Researcher: The target is a peroxiredoxin from an unclassified Sulfurihydrogenibium.

Target sequence: MAKAIQNFELLNTEDKLVSLNDSLGQGKPIFIYIYPTDEKFKCNRSECPFKENLEKIQKEGVIVIGISQDTVEEHREFKHKYNINFELLSDPTLGTVKGLGAYEKVFVNGIEKEKVIRKGILVDDKGHIIKEWEPLKIEEETEDVIKVIRSLKSH

Starting nanobody, numbered sequentially along the chain: QVQLVESGGGLVQAGGSLRLSCAASGYTFSINLMGWFRQAPGKEREGVAAMNNRNGGALYADSVKGRFTISRDKGKNTVYLQMDSLKPEDTATYYCAADDIRLDSDEFDHWGQGTQVTVSS

Folding the sequences together gives this model.
Amino acid sequence: MAKAIQNFELLNTEDKLVSLNDSLGQGKPIFIYIYPTDEKFKCNRSECPFKENLEKIQKEGVIVIGISQDTVEEHREFKHKYNINFELLSDPTLGTVKGLGAYEKVFVNGIEKEKVIRKGILVDDKGHIIKEWEPLKIEEETEDVIKVIRSLKSH
Amino acid sequence: QVQLVESGGGLVQAGGSLRLSCAASGYTFSINLMGWFRQAPGKEREGVAAMNNRNGGALYADSVKGRFTISRDKGKNTVYLQMDSLKPEDTATYYCAADDIRLDSDEFDHWGQGTQVTVSS
């Protein structure tokens, strides 16, 4: 029985509210990548593994959505600086990140802290989860995602 | 790199008050949680209080609830620990610590050098 992903609504780099439901029904799967912050990746003027690897996935015919706790302005600067051509959605309260299961609570000497888990979720165009990767280090681990996407096209 | 510097420790009589400060400098944009830990000689380090930098929520150890208050300045670069009704058992080295979401570890990622609080009976 296929599990439906929970909808979310978050601001993109243009201060426009974007929902998962707005991306459904377009005949393409959706790949959602959840990560702590844009600064996690070692991007520079010559290369940006985050951009390069997510664009490889996008070129397989899926809609790519990135979600992190960065503000809209932080995402806008990052997207502009590295010419990123997929959506980056801002979740500064971690509400959507937590709702998608991309976090865990840890205790340090009795103090609770939160840890964002880097997670990939592939969803069909009706909102059913095809596969989840947890953790997913996108800068190193794109081949299985691409293989799964390609297997959908074979059928 | 994030640096944390504590101040405000000292010697105080039981029942007295002290206010600790922790100044953060460097690349602080990714700090989600700042707080205070303490360790007395021969004892395990324990958490005292922490403040969420995104929503301002505070957490306290049961042993200090009602006596200690954590707060921060508007710039979020400095956190304070107001310690009232101090007891000899509060005697410890107090450390400021920060959780850096970029590092996604099971620990607090940045620590100060510590400041001594001594409560005499």

Modeller: All the structures and outcomes discussed here are computed predictions, plausible but unconfirmed by measurement.

Researcher: In the binder, CDR2 Ala50 grazes target Ile111, while CDR3 holds target Lys113 through an Asp99 salt bridge and a Ser105 backbone hydrogen bond. If I introduce p.Ala50Val/p.Asp99Asn/p.Ser105Thr, does binding go down?

Modeller: Yes, predicted binding drops, so the starting design remains the current lead. The variant cannot be placed reliably on the target. Losing Asp99's charge may contribute, but the three effects cannot be separated.

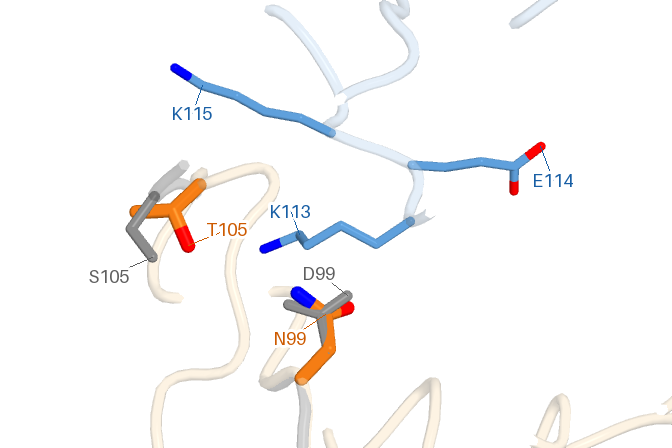
Mutations p.Asp99Asn/p.Ser105Thr are laid onto the earlier pose, with old side chains gray, new ones orange, and target Lys113, Glu114 and Lys115 blue. These views use one predicted model apiece and draw its polar contacts as dashes; a bond that most other predictions lack is treated as absent in the text.

Researcher: In CDR3, Leu103 brushes target Lys40, and Asp106 pairs with target Lys115 but sits near the like charge of target Glu104. Is p.Leu103Tyr/p.Asp106Phe bad news for binding?

Modeller: No, good news: modelled binding rises, and this becomes the current lead. Tyr103's backbone hydrogen-bonds to target Lys115, Phe106 rests against target Val106, and binder Ile101 gains contact with target Thr37. Added contact and less repulsion may outweigh the lost salt bridge, though neither mutation can be credited alone.

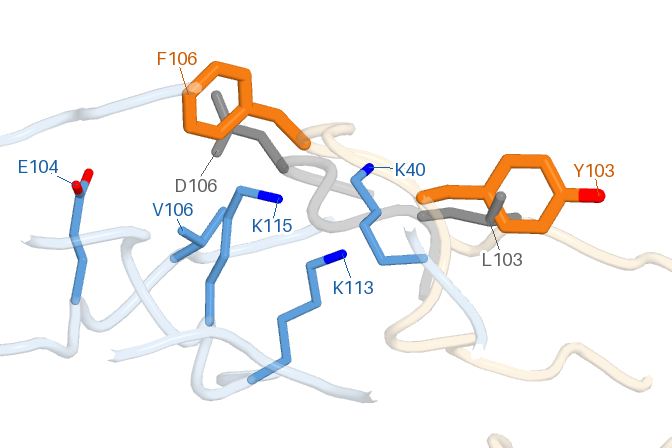
Mutations p.Leu103Tyr/p.Asp106Phe appear with target Lys40, Glu104, Val106 and Lys115.

Researcher: CDR2 Arg54 lies against target Gln69 and Pro92 and hydrogen-bonds to their backbones. Does p.Arg54His leave binding unchanged?

Modeller: No, predicted binding falls sharply, so arginine stays. Histidine keeps only the packing against target Gln69. It is probably too short to reach the backbone groups that arginine engages in this pose.

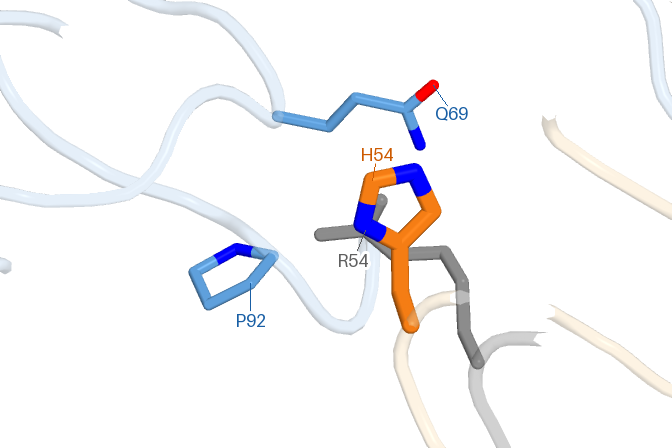
Mutation p.Arg54His appears with target Gln69 and Pro92.

Researcher: CDR1 Asn32 also hydrogen-bonds to target Gln69. Does p.Asn32Asp bring stronger binding than the current lead's?

Modeller: No, computed binding roughly matches it, and the mutation is not kept. Aspartate only skims target Gln69. Binder Tyr27 gains a hydrogen bond to target Glu39, and binder Ser105 switches its backbone bond from target Lys113 to Lys115. The Asn32 bond seems dispensable or easily offset.

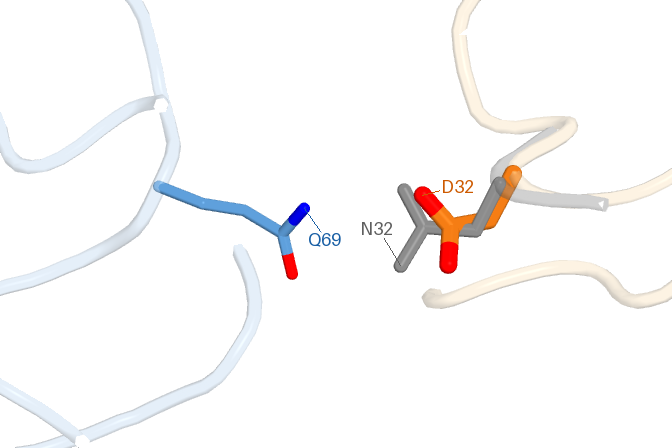
Mutation p.Asn32Asp is shown beside target Gln69.

Researcher: CDR1 Tyr27 leans on target Glu39. Could you check whether p.Tyr27Gly gives the target a stronger partner?

Modeller: No, the prediction is a roughly equivalent partner, so tyrosine stays. Glycine makes no lasting contact, Asn32 loses its bond, and Ser105 switches partners as before. However, binder Phe29 now meets target Glu39 and binder Phe106 reaches target Ile117, which may compensate for the missing ring.

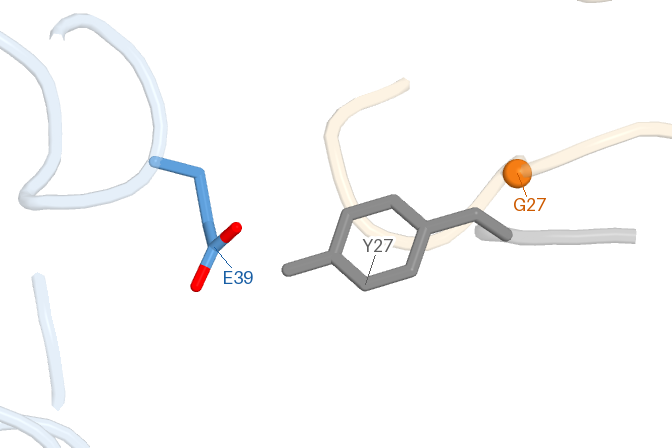
Mutation p.Tyr27Gly is shown beside target Glu39.

Researcher: CDR1 Leu33 sits against target Lys113. Would the binder bind better or worse after p.Leu33Arg?

Modeller: Much worse, by prediction, so leucine stays. No dependable pose emerges, but a bulky positive side chain would plausibly crowd and repel that lysine.

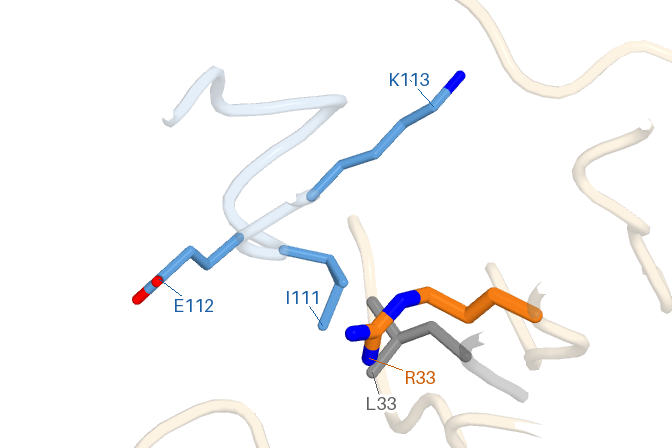
Mutation p.Leu33Arg appears with target Ile111, Glu112 and Lys113.

Researcher: Binder Phe106 covers target Val106. If I introduce p.Phe106Gly, does binding go down?

Modeller: Yes, it is expected to drop, and the current lead stands. Glycine only grazes target Val106, Val108, Lys113 and Lys115. Binder Arg45 gains packing against target Asn109, but binder Asn32 and Arg102 lose contacts with target Gln69 and Glu39, respectively. Position 106 probably needs a side chain that reaches the target's strands.

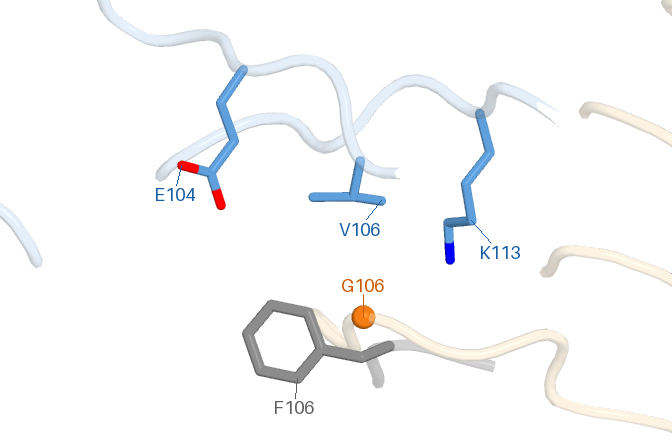
Mutation p.Phe106Gly appears with target Glu104, Val106 and Lys113.

Researcher: In CDR3, Asp104 forms salt bridges with target Lys40 and Arg118, and Phe108 nestles against target Val108, Ile111 and Lys113. Is p.Asp104Gly/p.Phe108Leu bad news for binding?

Modeller: Yes, predicted binding suffers badly, and both are discarded. The variant has no trustworthy pose. Removing the charge and shrinking the hydrophobic side chain could each be costly.

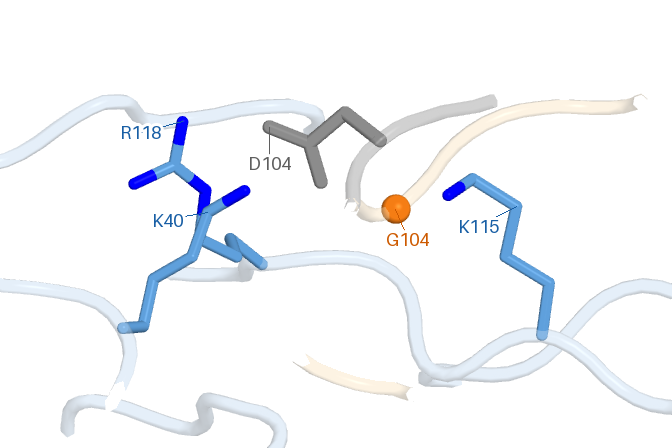
Mutation p.Asp104Gly is laid onto the earlier pose beside target Lys40, Lys115 and Arg118.

Researcher: CDR3 Ile101 contacts the target's loop residues Pro36, Thr37 and Gln69. Does p.Ile101Leu leave binding unchanged?

Modeller: No, modelled binding goes up, making this the current lead. Leucine touches the same residues. Binder Ser105 adds a backbone bond to target Lys115, while Tyr27's packing and Asn32's bond disappear. The contacts do not clearly explain the gain, though leucine's branching may fit better.

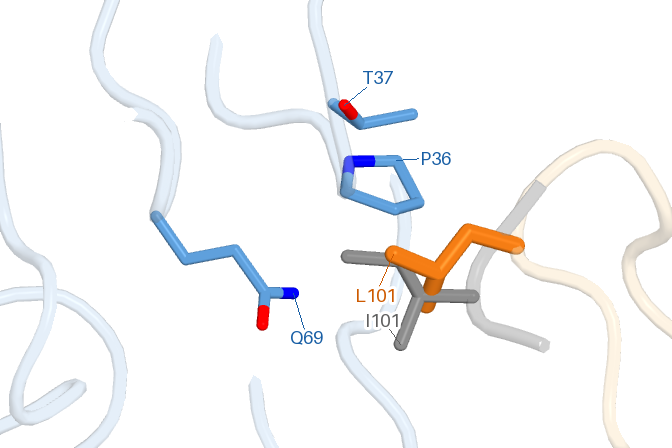
Mutation p.Ile101Leu appears with target Pro36, Thr37 and Gln69.

Researcher: On the binder, CDR1 Phe29 has no stable contact, Phe106 touches target Val106 and Lys115, and Glu107's backbone bonds to target Lys113. Does p.Phe29Ser/p.Phe106Asp/p.Glu107Gly bring stronger binding?

Modeller: Yes, stronger binding is predicted, and all three enter the current lead. Ser29 hydrogen-bonds to target Glu39, which binder Tyr27 touches again. Asp106 regains its salt bridge to target Lys115 and contacts target Val106, despite target Glu104 nearby. Gly107 keeps the backbone bond, while binder Arg45 and Ser105 each give up some hydrogen bonding. Glycine's flexibility might help the aspartate settle, but no mutation is isolated here.

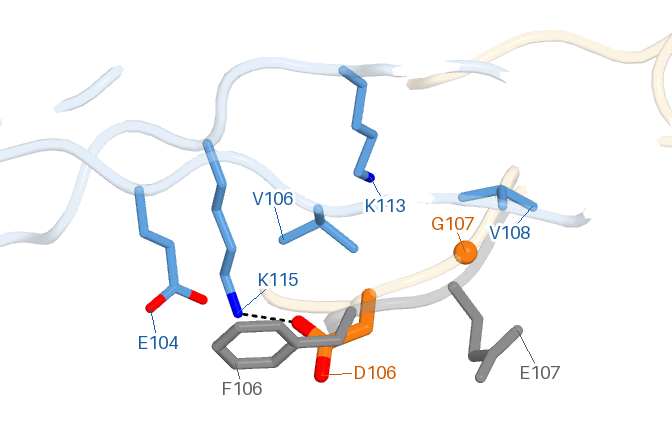
Mutations p.Phe106Asp/p.Glu107Gly appear with target Glu104, Val106, Lys113 and Lys115.

Researcher: In CDR3, Asp99's salt bridge and Gly107's backbone hold target Lys113, while Asp109 has no regular partner. Could you check whether p.Asp99Glu/p.Gly107Glu/p.Asp109Thr gives the target a stronger partner?

Modeller: No, a far weaker one is predicted, so none is kept. Glu99 preserves the salt bridge and Thr109 stays unengaged, but Glu107 loses the backbone bond, as does binder Arg102 with target Lys40. CDR2 gains contacts, suggesting a shifted fit. Glutamate at 107 made that bond in earlier designs, so the combination may be responsible.

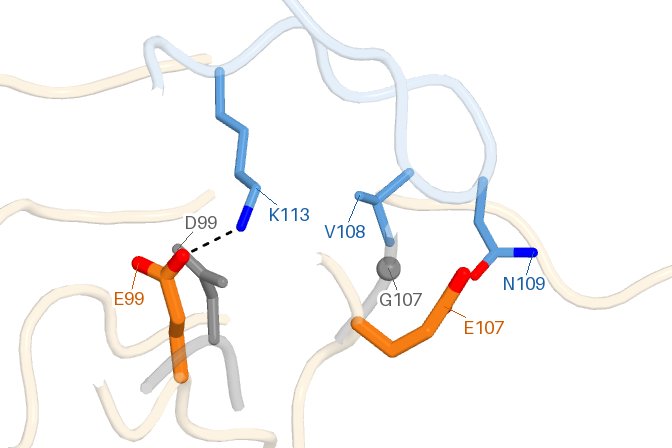
Mutations p.Asp99Glu/p.Gly107Glu appear with target Val108, Asn109 and Lys113.

Researcher: Binder Arg54 now just rests against target Gln69, and binder Leu101 against target Pro36, Thr37 and Gln69. Would binding be better or worse after p.Arg54Thr/p.Leu101Tyr?

Modeller: Neither: it is expected to be similar, and the current lead stays. Thr54 meets target Thr93, while Tyr101 lies against target Gln69 and Asp70 and hydrogen-bonds to target Glu74. Binder Tyr27 and Ser29 release target Glu39, with Tyr27 bonding to Glu74 instead. The new contacts seem to balance those lost.

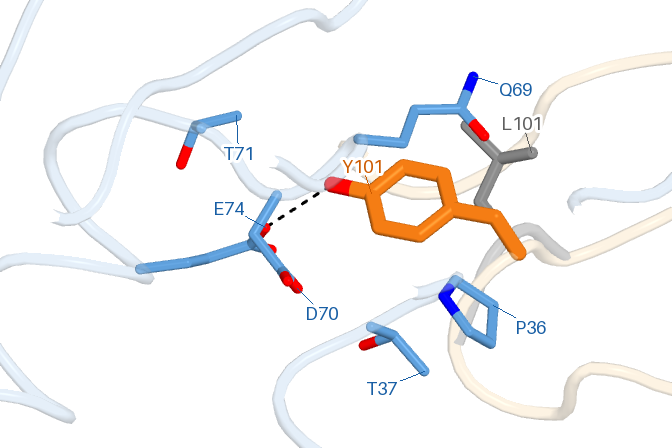
Mutation p.Leu101Tyr is shown with the old binder laid onto the new pose, near target Pro36, Thr37, Gln69, Asp70 and Glu74.

Researcher: Binder Arg54 touches target Gln69, and binder Asp106 engages target Val106 and Lys115. If I introduce p.Arg54Ser/p.Asp106Ser, does binding go down?

Modeller: Yes, computed binding drops, so neither carries forward. Ser54 has no persistent contact, and Ser106 only skims the target's strands, without a salt bridge. Both may be too short, and new packing by binder Ala50 and Leu59 apparently cannot compensate.

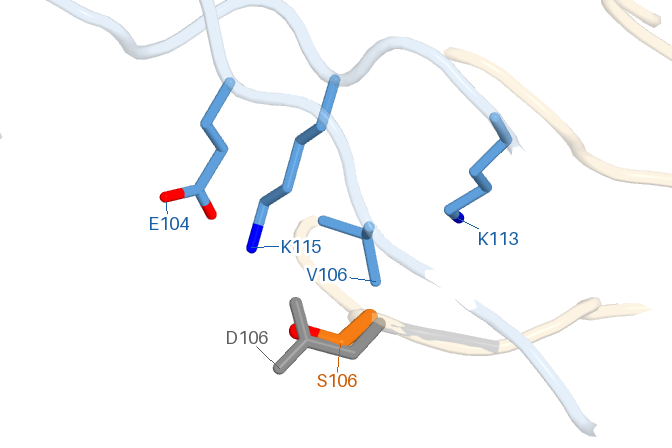
Mutation p.Asp106Ser appears with target Glu104, Val106, Lys113 and Lys115.

Researcher: Binder Asp104 pairs with target Lys40 and Arg118, and its backbone bonds to target Lys115. Is p.Asp104Phe bad news for binding?

Modeller: Yes, modelled binding suffers greatly, and aspartate stays. Phenylalanine lies against target Lys40 but loses the salt bridges and the backbone bond. This single mutation suggests that the positive patch needs an opposite charge more than a hydrophobic ring.

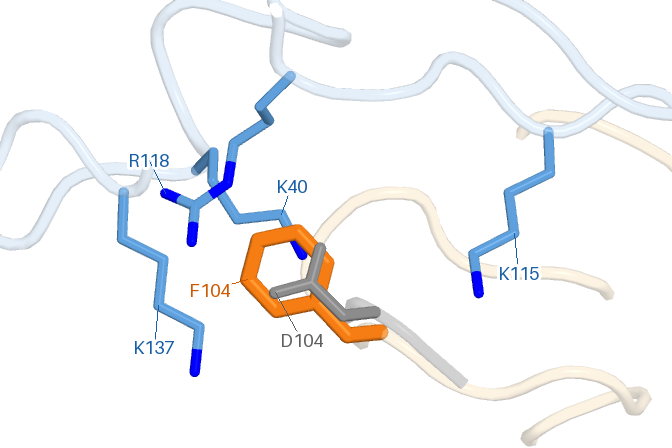
Mutation p.Asp104Phe appears with target Lys40, Lys115, Arg118 and Lys137.

Researcher: On the binder, Ser29 bonds to target Glu39, Asp106 pairs with target Lys115, and Phe108 covers target Val108 and Ile111. Does p.Ser29Leu/p.Asp106Asn/p.Phe108Val leave binding unchanged?

Modeller: No, predicted binding falls steeply, and the variant is dropped. Leu29 touches target Glu39 without bonding, Asn106 replaces the salt bridge with a hydrogen bond, and the new valine scarcely reaches target Val108. Weaker polar contacts and lost hydrophobic packing could both contribute.

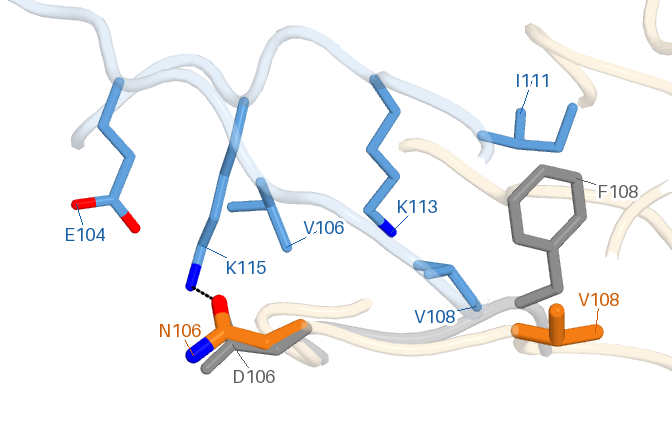
Mutations p.Asp106Asn/p.Phe108Val appear with target Val106, Val108, Ile111 and Lys115.

Researcher: CDR2 Leu59 brushes target Ile111 and Glu112. In CDR3, Leu101 meets target Pro36, Thr37 and Gln69, and Ser105's backbone bonds to target Lys113. Does p.Leu59Tyr/p.Leu101Tyr/p.Ser105Asp bring stronger binding?

Modeller: No, computed binding weakens greatly, so the current lead stands. Tyr59 finds no stable partner, Tyr101 loses target Pro36, and Asp105 keeps the backbone bond. Binder Tyr27 and Ser29 release target Glu39, while binder Asn32 and Arg54 gain bonds to target Gln69. Tyr101 and the loss of Glu39 contacts were tolerated earlier, so the contacts leave the size of this drop unexplained.

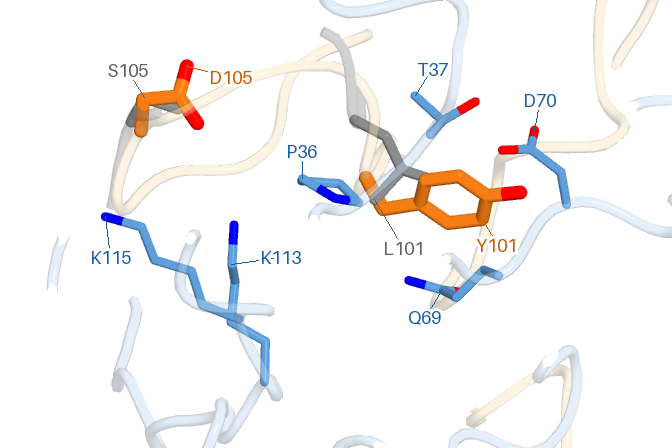
Mutations p.Leu101Tyr/p.Ser105Asp appear with target Pro36, Thr37, Gln69 and Lys113.

Researcher: Binder Tyr27 touches and hydrogen-bonds to target Glu39, and binder Asp104 bridges target Lys40 and Arg118. Could you check whether p.Tyr27Pro/p.Asp104Asn gives the target a stronger partner?

Modeller: No, the prediction is a much weaker one, and neither is kept. Pro27 has no lasting contact, and Ser29 loses its bond. Asn104 touches target Pro36 and Lys115 and bonds to the backbone of target Val116, but forms no salt bridges. Lost charge would fit the other variants at 104, though proline may also disturb CDR1.

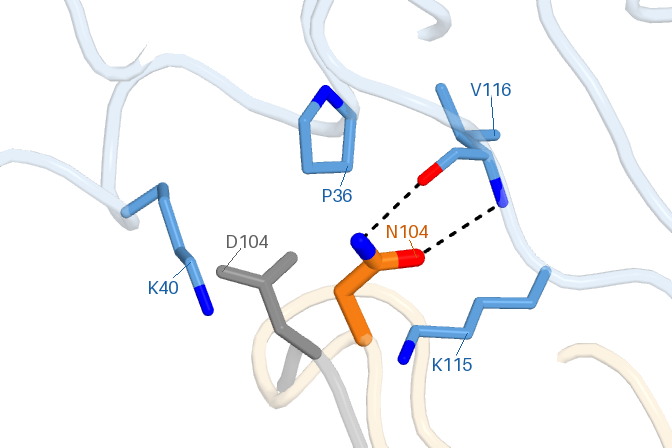
Mutation p.Asp104Asn is shown with the old binder laid onto the new pose, near target Pro36, Lys40, Lys115 and Val116.

Researcher: Which design is best overall?

Modeller: The one carrying p.Phe29Ser/p.Ile101Leu/p.Leu103Tyr/p.Glu107Gly, with Asp106 restored. It is predicted to bind far better than the start, and its interface is modelled with confidence.

Its sequence: QVQLVESGGGLVQAGGSLRLSCAASGYTSSINLMGWFRQAPGKEREGVAAMNNRNGGALYADSVKGRFTISRDKGKNTVYLQMDSLKPEDTATYYCAADDLRYDSDGFDHWGQGTQVTVSS

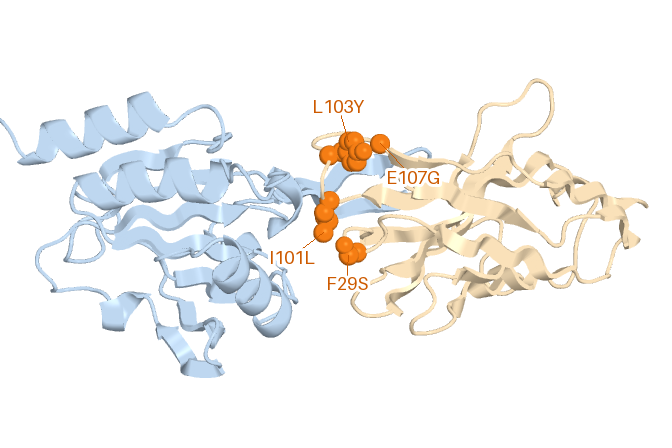
The whole final complex shows the target in pale blue and the binder in pale orange, with side chains that differ from the start as orange spheres.

Researcher: What does this target want from a binder?

Modeller: The predictions favor a CDR3 with well-placed acids: above all Asp104 facing target Lys40 and Arg118, and probably Asp99 facing target Lys113. Binder position 106 accepts aspartate or phenylalanine, depending on its surroundings. Backbone bonds from binder positions 102, 104, 105 and 107 secure the loop.

They also favor hydrophobic packing, with binder Leu33 against target Lys113, binder Leu101 against target Pro36, Thr37 and Gln69, and probably binder Phe108 against target Val108 and Ile111. Framework Phe37, Arg45 and Gly47 engage target Asn109 but were never varied. Binder Tyr27 and Ser29 offer hydroxyls to target Glu39, although those contacts seem replaceable.

The clearest things to avoid in the binder are arginine at 33, histidine at 54, glycine at 106 and loss of the charge at 104. Shrinking Phe108 also looks risky, though it was only tried alongside other mutations.